Nanobody design against strawberry Fra a 1.07

The target was Fra a 1.07, a major allergen of strawberry (Fragaria ananassa).

Target sequence: MGVFTYETEFTSVIPPPRLYKAFVLDTDNLIPKIAPQAVKSTELVQGDGGVGTIKKIHLGEGSEYSYVKHQIDGLDKDNFVYNYSIIEGDAIGDKVEKISYEIKLVASPSGGSIIKSTSHYHCKGEVEIKEEHVKAGKERAAGLFKIIENYLLGNPDAYN

Starting nanobody (VHH): EVQLVESGGGVVQPGGSLRLSCAASGFYLGFYRMSWVRQAPGKGPEWVSSISDDGGTTLYADSVKGRFTISRDNSKNTLYLQMNSLRPEDTALYYCARDFRRRGRFHRDVSSQGTLVTVSS

The two are predicted to dock like this:
Amino acid sequence: MGVFTYETEFTSVIPPPRLYKAFVLDTDNLIPKIAPQAVKSTELVQGDGGVGTIKKIHLGEGSEYSYVKHQIDGLDKDNFVYNYSIIEGDAIGDKVEKISYEIKLVASPSGGSIIKSTSHYHCKGEVEIKEEHVKAGKERAAGLFKIIENYLLGNPDAYN
Amino acid sequence: EVQLVESGGGVVQPGGSLRLSCAASGFYLGFYRMSWVRQAPGKGPEWVSSISDDGGTTLYADSVKGRFTISRDNSKNTLYLQMNSLRPEDTALYYCARDFRRRGRFHRDVSSQGTLVTVSS
């Protein structure tokens, strides 16, 4: 049972309070609207949106997989922290038990946000995680943040 | 506009290697399953390989399994096909395609024009 940890950063020109509202607080309404190719819809299967909530995310038409389940592990609106885990779905595969994420938004010196992300791959048995798989996941996340950024730039009244 | 542009084709001797690239524009590659398809002279299209949107699932035609490797670099919006141990029967026009899922099945909605790979002694 190995745990493999990876760190990455993303950047955005959108300041942390506005980005957090869009990406974290209203993500279930926003993402299916602006990126249906990534997420078709989201439903709460347990909980009310707080810590311990389990969401079933129906993936979009580009995805090999039909759904994933996320568990919310932590929320801190004042410090722009969002922690969650991917606990189910074919995208996780049979080699990984879960993937947990710790995300924090901090103000960039240039006026936007730095999105700090730490991921923990909880592997079954003696399984090696390929670096290509981790890299592809990071790049998918970067693409999603870019879509959110473009939306917010084109809709200056949204989530202000 | 949605476009796929491939490169890396050429002439190679049997047993040689080539790496094909497919650059995407107008959409984020990382949200789509992608495929390589080839068409030999006088034959219809033959599916070669596919890779899931996250790269976690790869599939190969039996004729290329163990010799070809599909990969992607979503930060460069680019798909790759590494072709090793090439044989004369691998001679074909190779093109990449974007897949989409409708009613549980994948269809190809955008394709590149193709790059010629010739394997001859």

Numbering is sequential along each chain and follows no antibody scheme. The target site combined loop residues Q37, A38 and E61 to Y65 with helical residues E132, H133, A136, E139, R140, G143, L144 and I147.

All structures and effects on binding were computed predictions, not measurements. Each mutant was built on the template, the best nanobody up to that point.

1. Y28F+Y32E changed CDR1 of the starting design, which had no reliable pose to show contacts. With both installed, predicted binding was about equivalent, and the template stayed. Removing a hydroxyl and adding an acid left the placement uncertain.

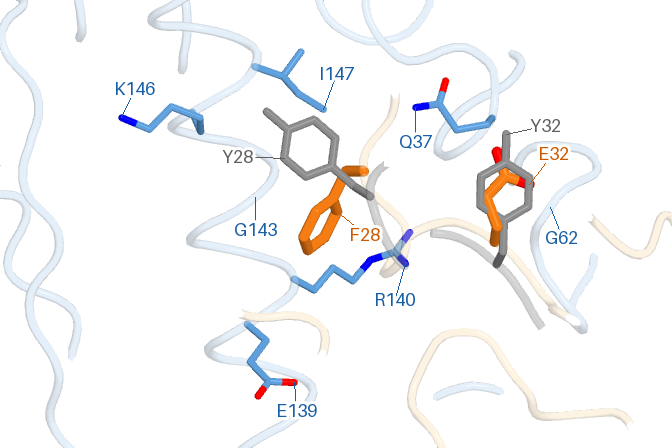
Y28F+Y32E with target Q37, G62, E139 and R140; old side chains are gray, new ones orange and target residues blue. Only one of the repeated predictions is pictured each time, with dashes for its possible hydrogen bonds; only those that persist from model to model count as bonds in the text.

2. F31D+R101H replaced a CDR1 aromatic and a CDR3 arginine, whose partners were likewise unknown. The pair seemed to leave predicted affinity lower. No dependable pose emerged to explain why.

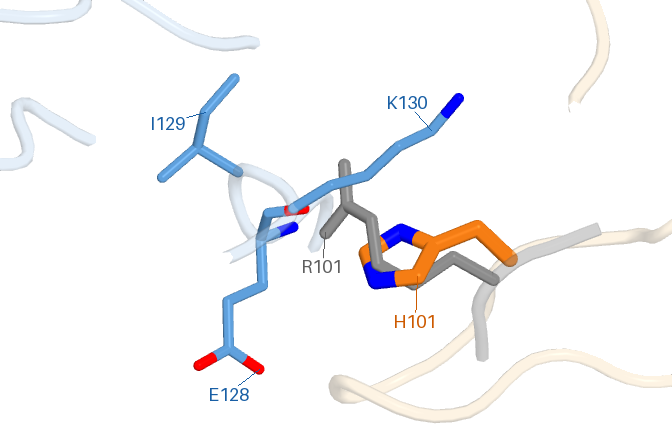
R101H with target E128, I129 and K130, the old binder overlaid on the new pose.

3. G56L+F100V enlarged a CDR2 glycine and shrank a CDR3 aromatic, neither with assignable contacts. This variant was predicted to bind far better and became the template. In the now confident pose, L56 rested against target H133 and V100 against target E61. Added nonpolar surface, reduced bulk or both may have helped the loops settle.

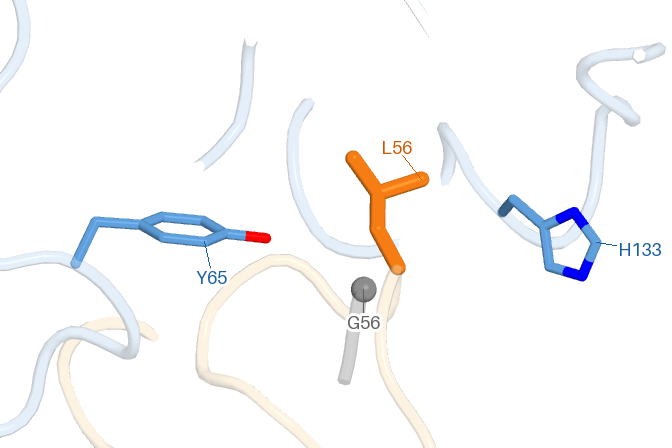
G56L with target Y65 and H133.

4. Y28R+D53E altered CDR1 and CDR2. Y28 had hydrogen-bonded to the target E139 backbone and touched R140 and G143; D53 had touched target S63, bonded to the E64 backbone and formed a salt bridge with R140. With these installed, the modelled binder was far inferior. The pose became unreliable, perhaps because it needed the ring, the shorter acid or both.

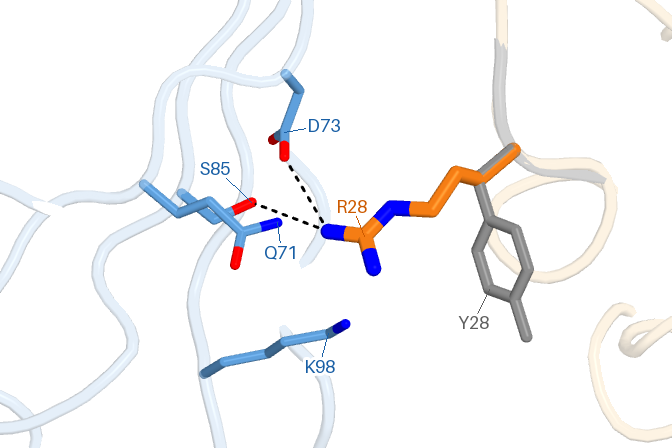
Y28R with target Q71, D73, S85 and K98, the old binder overlaid on the new pose.

5. D54V+V100K replaced a CDR2 aspartate that grazed target Y65, H133, A136 and G137, and the valine beside target E61. Computed affinity appeared lower. V54 met target A136 and R140, and K100 formed a salt bridge with target E61. However, binder Y28 and F31 lost their packing against target R140, which may have outweighed those gains.

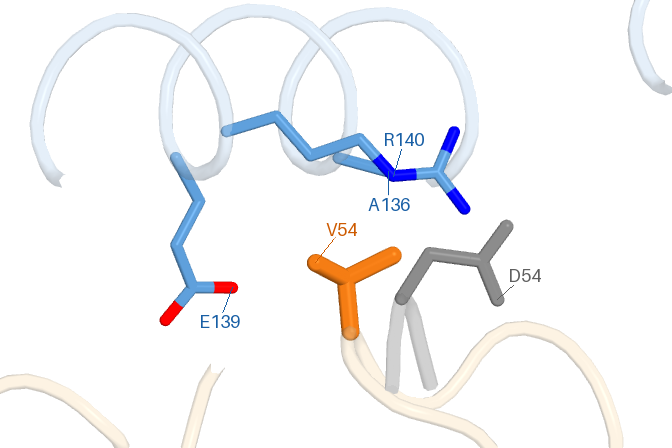
D54V with target A136, E139 and R140, the old binder overlaid on the new pose.

6. Y28N+V100K paired the same lysine with removal of the ring beside target E139, R140 and G143. The variant was expected to bind worse. K100 again paired with target E61, but N28 found no steady partner and binder F31 lost target L144. The salt bridge apparently could not offset reduced CDR1 packing.

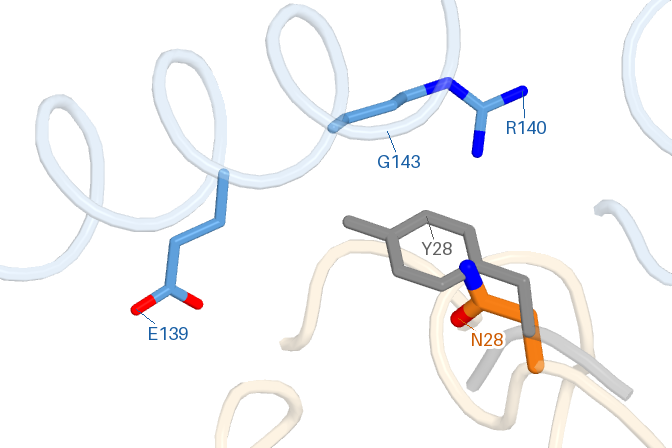
Y28N with target E139, R140 and G143.

7. F31N+R101Y changed CDR1 and CDR3. F31 had nestled among target Q37, A38, R140, L144 and I147, while R101 had hydrogen-bonded to the target backbone at E61, S63, E64 and Y65. With this pair installed, predicted binding was far inferior. No reliable pose remained, plausibly reflecting lost hydrophobic burial, lost loop bonds or both.

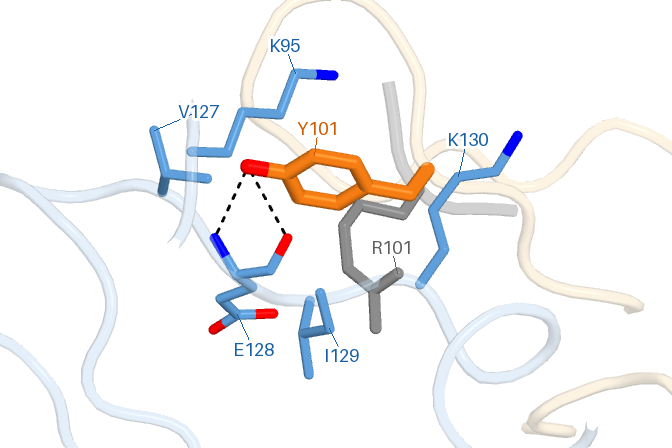
R101Y with target K95 and V127 to K130, the old binder overlaid on the new pose.

8. T57I+R101K replaced a CDR2 threonine that skimmed target E64 and Y65, along with that backbone-binding arginine. Predicted affinity came out higher, and this became the template. I57 packed against target Y65, which binder D54 now also engaged. K101 kept the target backbone bonds except at E64 and added packing against E61. A closer fit to this loop may have compensated for binder D53 losing its salt bridge to target R140.

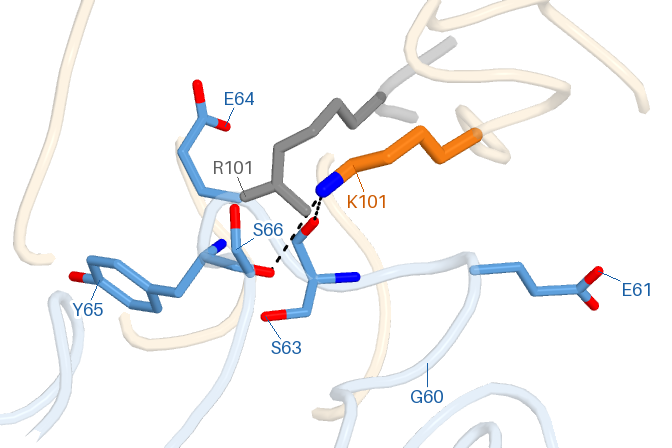
R101K with target E61, S63, E64 and Y65.

9. Y28L+D54F replaced the tyrosine contacting target E139 and G143 and the aspartate hydrogen-bonded to target Y65. The variant bound worse in the prediction. L28 touched target G143 and I147, and F54 reached target L59, Y65, A91 and R140. Binder F31, though, lost target G143, L144 and I147, suggesting that the new packing displaced more useful contacts.

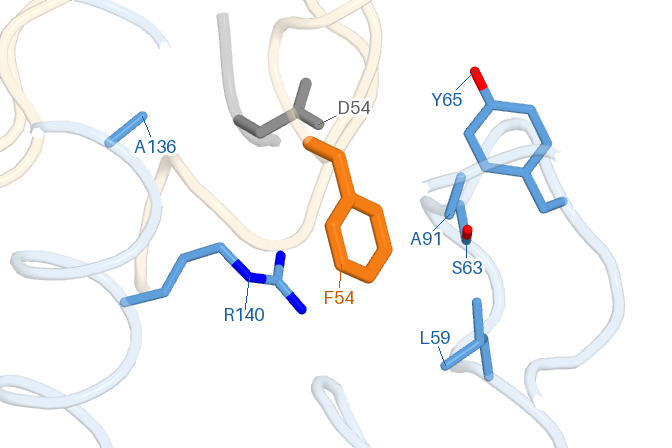
D54F with target L59, Y65, A91 and R140.

10. R33Y+F106S altered CDR1 and CDR3. R33 had made a backbone bond with target G62 and a salt bridge with E64; F106 had covered target S63 and E64. With both installed, the computed binder proved far inferior. Its placement became uncertain, possibly because charge pairing and aromatic cover around target E64 disappeared together.

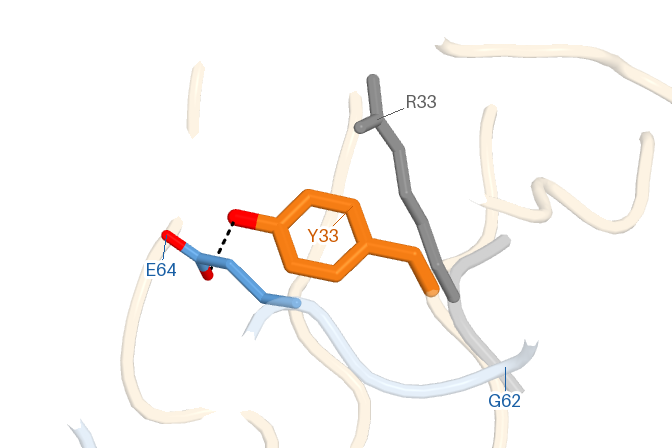
R33Y with target G62 and E64.

11. Y32Q+K101V replaced a ring against target Q37 and G62 and the lysine bonded to target E61, S63 and Y65. This seemed to leave predicted affinity about where it was, and the template stayed. Q32 still touched target Q37, and V101 kept the main-chain bond to target E61. The lysine side chain therefore looked dispensable here, although new hydrogen bonds from binder Y28 and D53 may have compensated.

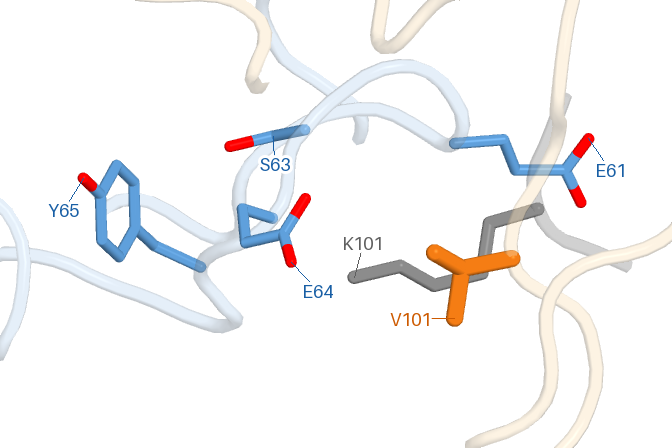
K101V with target E61, S63, E64 and Y65.

12. K101R+F106W restored arginine beside the target E61 loop and enlarged the ring over target S63 and E64. The variant was predicted to bind slightly worse. W106 added target G62, while R101 bonded to the target backbone at E64 instead of S63 and Y65. Binder D53 also came close to target E64, so repulsion may have contributed.

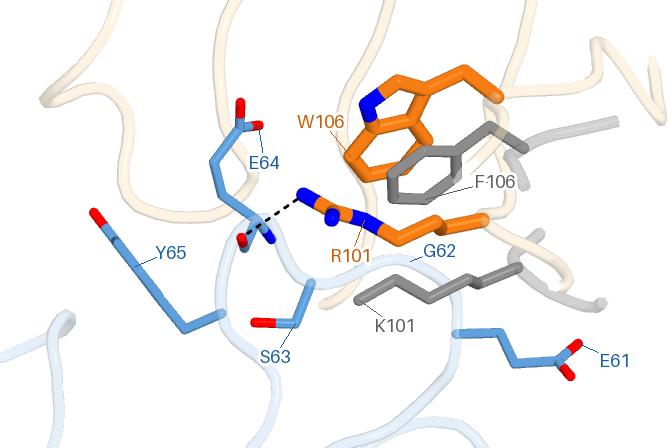
K101R+F106W with target E61 to Y65.

13. D54S+H107Y changed the aspartate bonded to target Y65 and a CDR3 histidine with no stable partner. With these installed, modelled binding was inferior. S54 only brushed target D90, A136 and G137, and Y107 remained unengaged. Losing the bond to target Y65, along with binder L56's contact with target E132, may explain the decline.

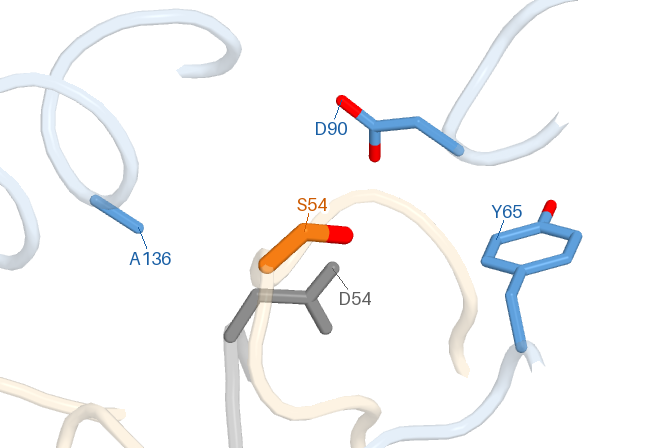
D54S with target Y65, D90 and A136.

14. G30L+F106W gave a side chain to a CDR1 glycine lacking steady contacts and again enlarged the ring over target S63 and E64. Predicted affinity appeared higher, and this became the template. L30 lay against target E139 and R140, W106 added target G62, and binder Y28 shifted to target Q37 and I147. Leucine plausibly covered the nonpolar stems of the charged helix residues, though neither substitution was tested alone.

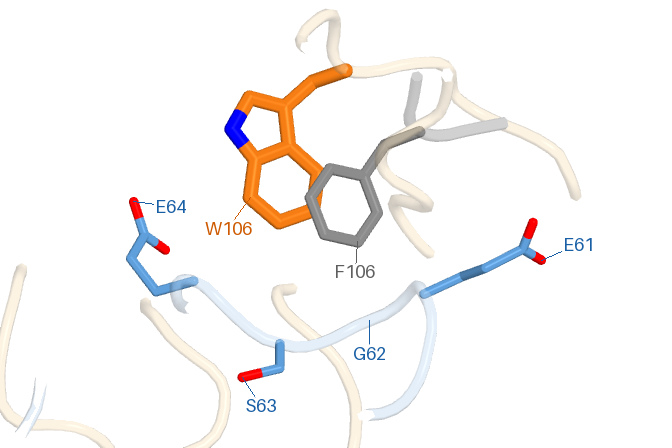
F106W with target E61 to E64.

15. D54Y+V100R replaced the aspartate, now only grazing target Y65 and A136, and the valine against target E61. The variant was expected to bind far worse. Y54 packed against target Y65, A136 and R140, hydrogen-bonding to the last, and R100 formed a salt bridge with target E61. Binder Y28 lost its bond to target Q37 and binder L30 lost target E139, but the contacts did not fully explain so large a drop.

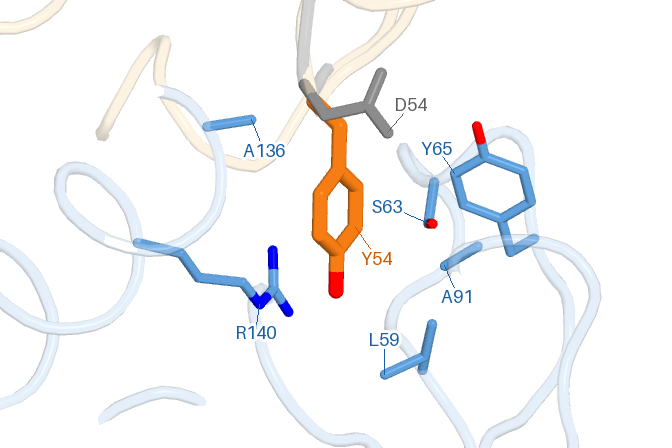
D54Y with target Y65, A136 and R140.

16. L56H+R102N replaced the leucine against target E132, H133 and A136 and a CDR3 arginine salt-bridged to target E61. With both installed, predicted binding was inferior. H56 made only glancing contacts and N102 held none steadily, so lost helix packing, lost charge pairing or both were likely responsible.

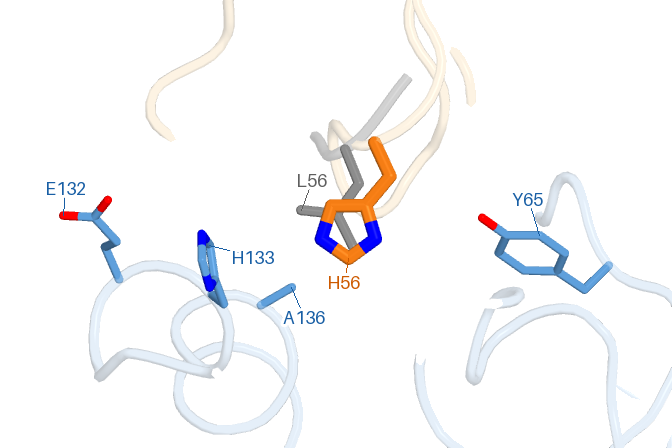
L56H with target Y65, E132, H133 and A136.

17. F31L+V100D changed the ring among target Q37, A38, R140, L144 and I147, and the valine against target E61. Computed affinity came out far lower. L31 gained target A35 but lost R140 and L144, while D100 scarcely reached target Q37 and E61. Leucine may have filled the patch less well, and aspartate may have been repelled by target E61.

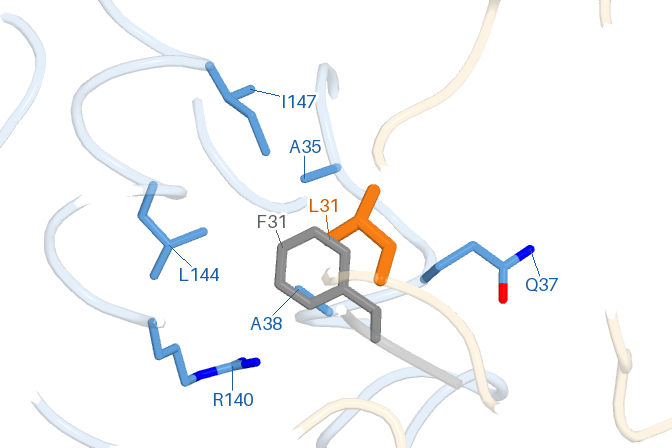
F31L with target A35, Q37, A38, R140, L144 and I147.

18. D54N+D109S neutralized the aspartate grazing target Y65 and A136 and a CDR3 aspartate without steady contacts. The variant was predicted to bind about equally, and the template stayed. N54 remained peripheral and S109 unengaged, suggesting that neither charge was essential. Binder R33 lost its salt bridge to target E64 without evident cost.

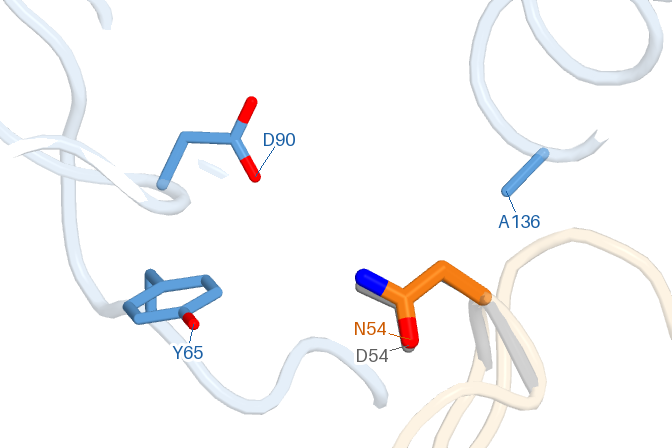
D54N with target Y65, D90 and A136.

The best design was mutant 14, carrying G30L+G56L+T57I+F100V+R101K+F106W. It had a confidently modelled interface and was predicted to bind far better than the start.

Final sequence: EVQLVESGGGVVQPGGSLRLSCAASGFYLLFYRMSWVRQAPGKGPEWVSSISDDGLITLYADSVKGRFTISRDNSKNTLYLQMNSLRPEDTALYYCARDVKRRGRWHRDVSSQGTLVTVSS

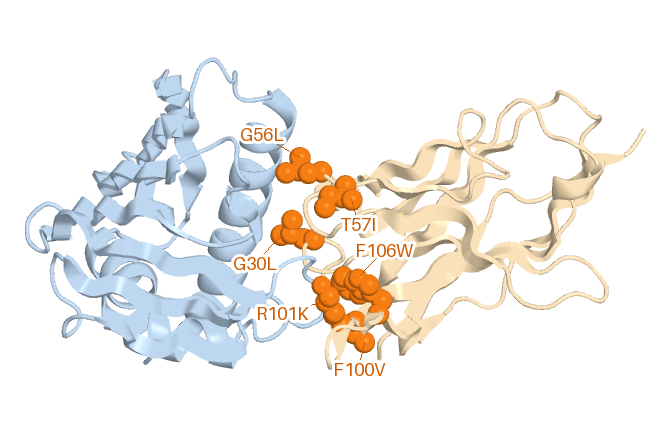
The final complex, with the target pale blue, the binder pale orange and side chains differing from the start as orange spheres.

Against the target's helical surface, the predictions favored nonpolar side chains: phenylalanine at binder position 31 reaching target L144 and I147, tyrosine at 28, and leucines at 30 and 56. Binder framework residue N74 added a hydrogen bond to target E139.

Along the target's acidic E61 to Y65 loop, they favored a mix of binder residues: V100, I57 and W106 for packing, the short D53 for a bond to the target backbone, and R33 and R102 for charge pairing. Binder position 101 kept its main-chain bond with arginine, lysine or valine.

The predictions disfavored mutants that replaced binder F31, put a charge at 100, or put valine, serine or an aromatic at 54, where asparagine was tolerated. Because substitutions came in pairs, these preferences remained inferences. Overall, the predictions favored preserving CDR1 packing against the helix over gaining salt bridges or bulky contacts at its expense.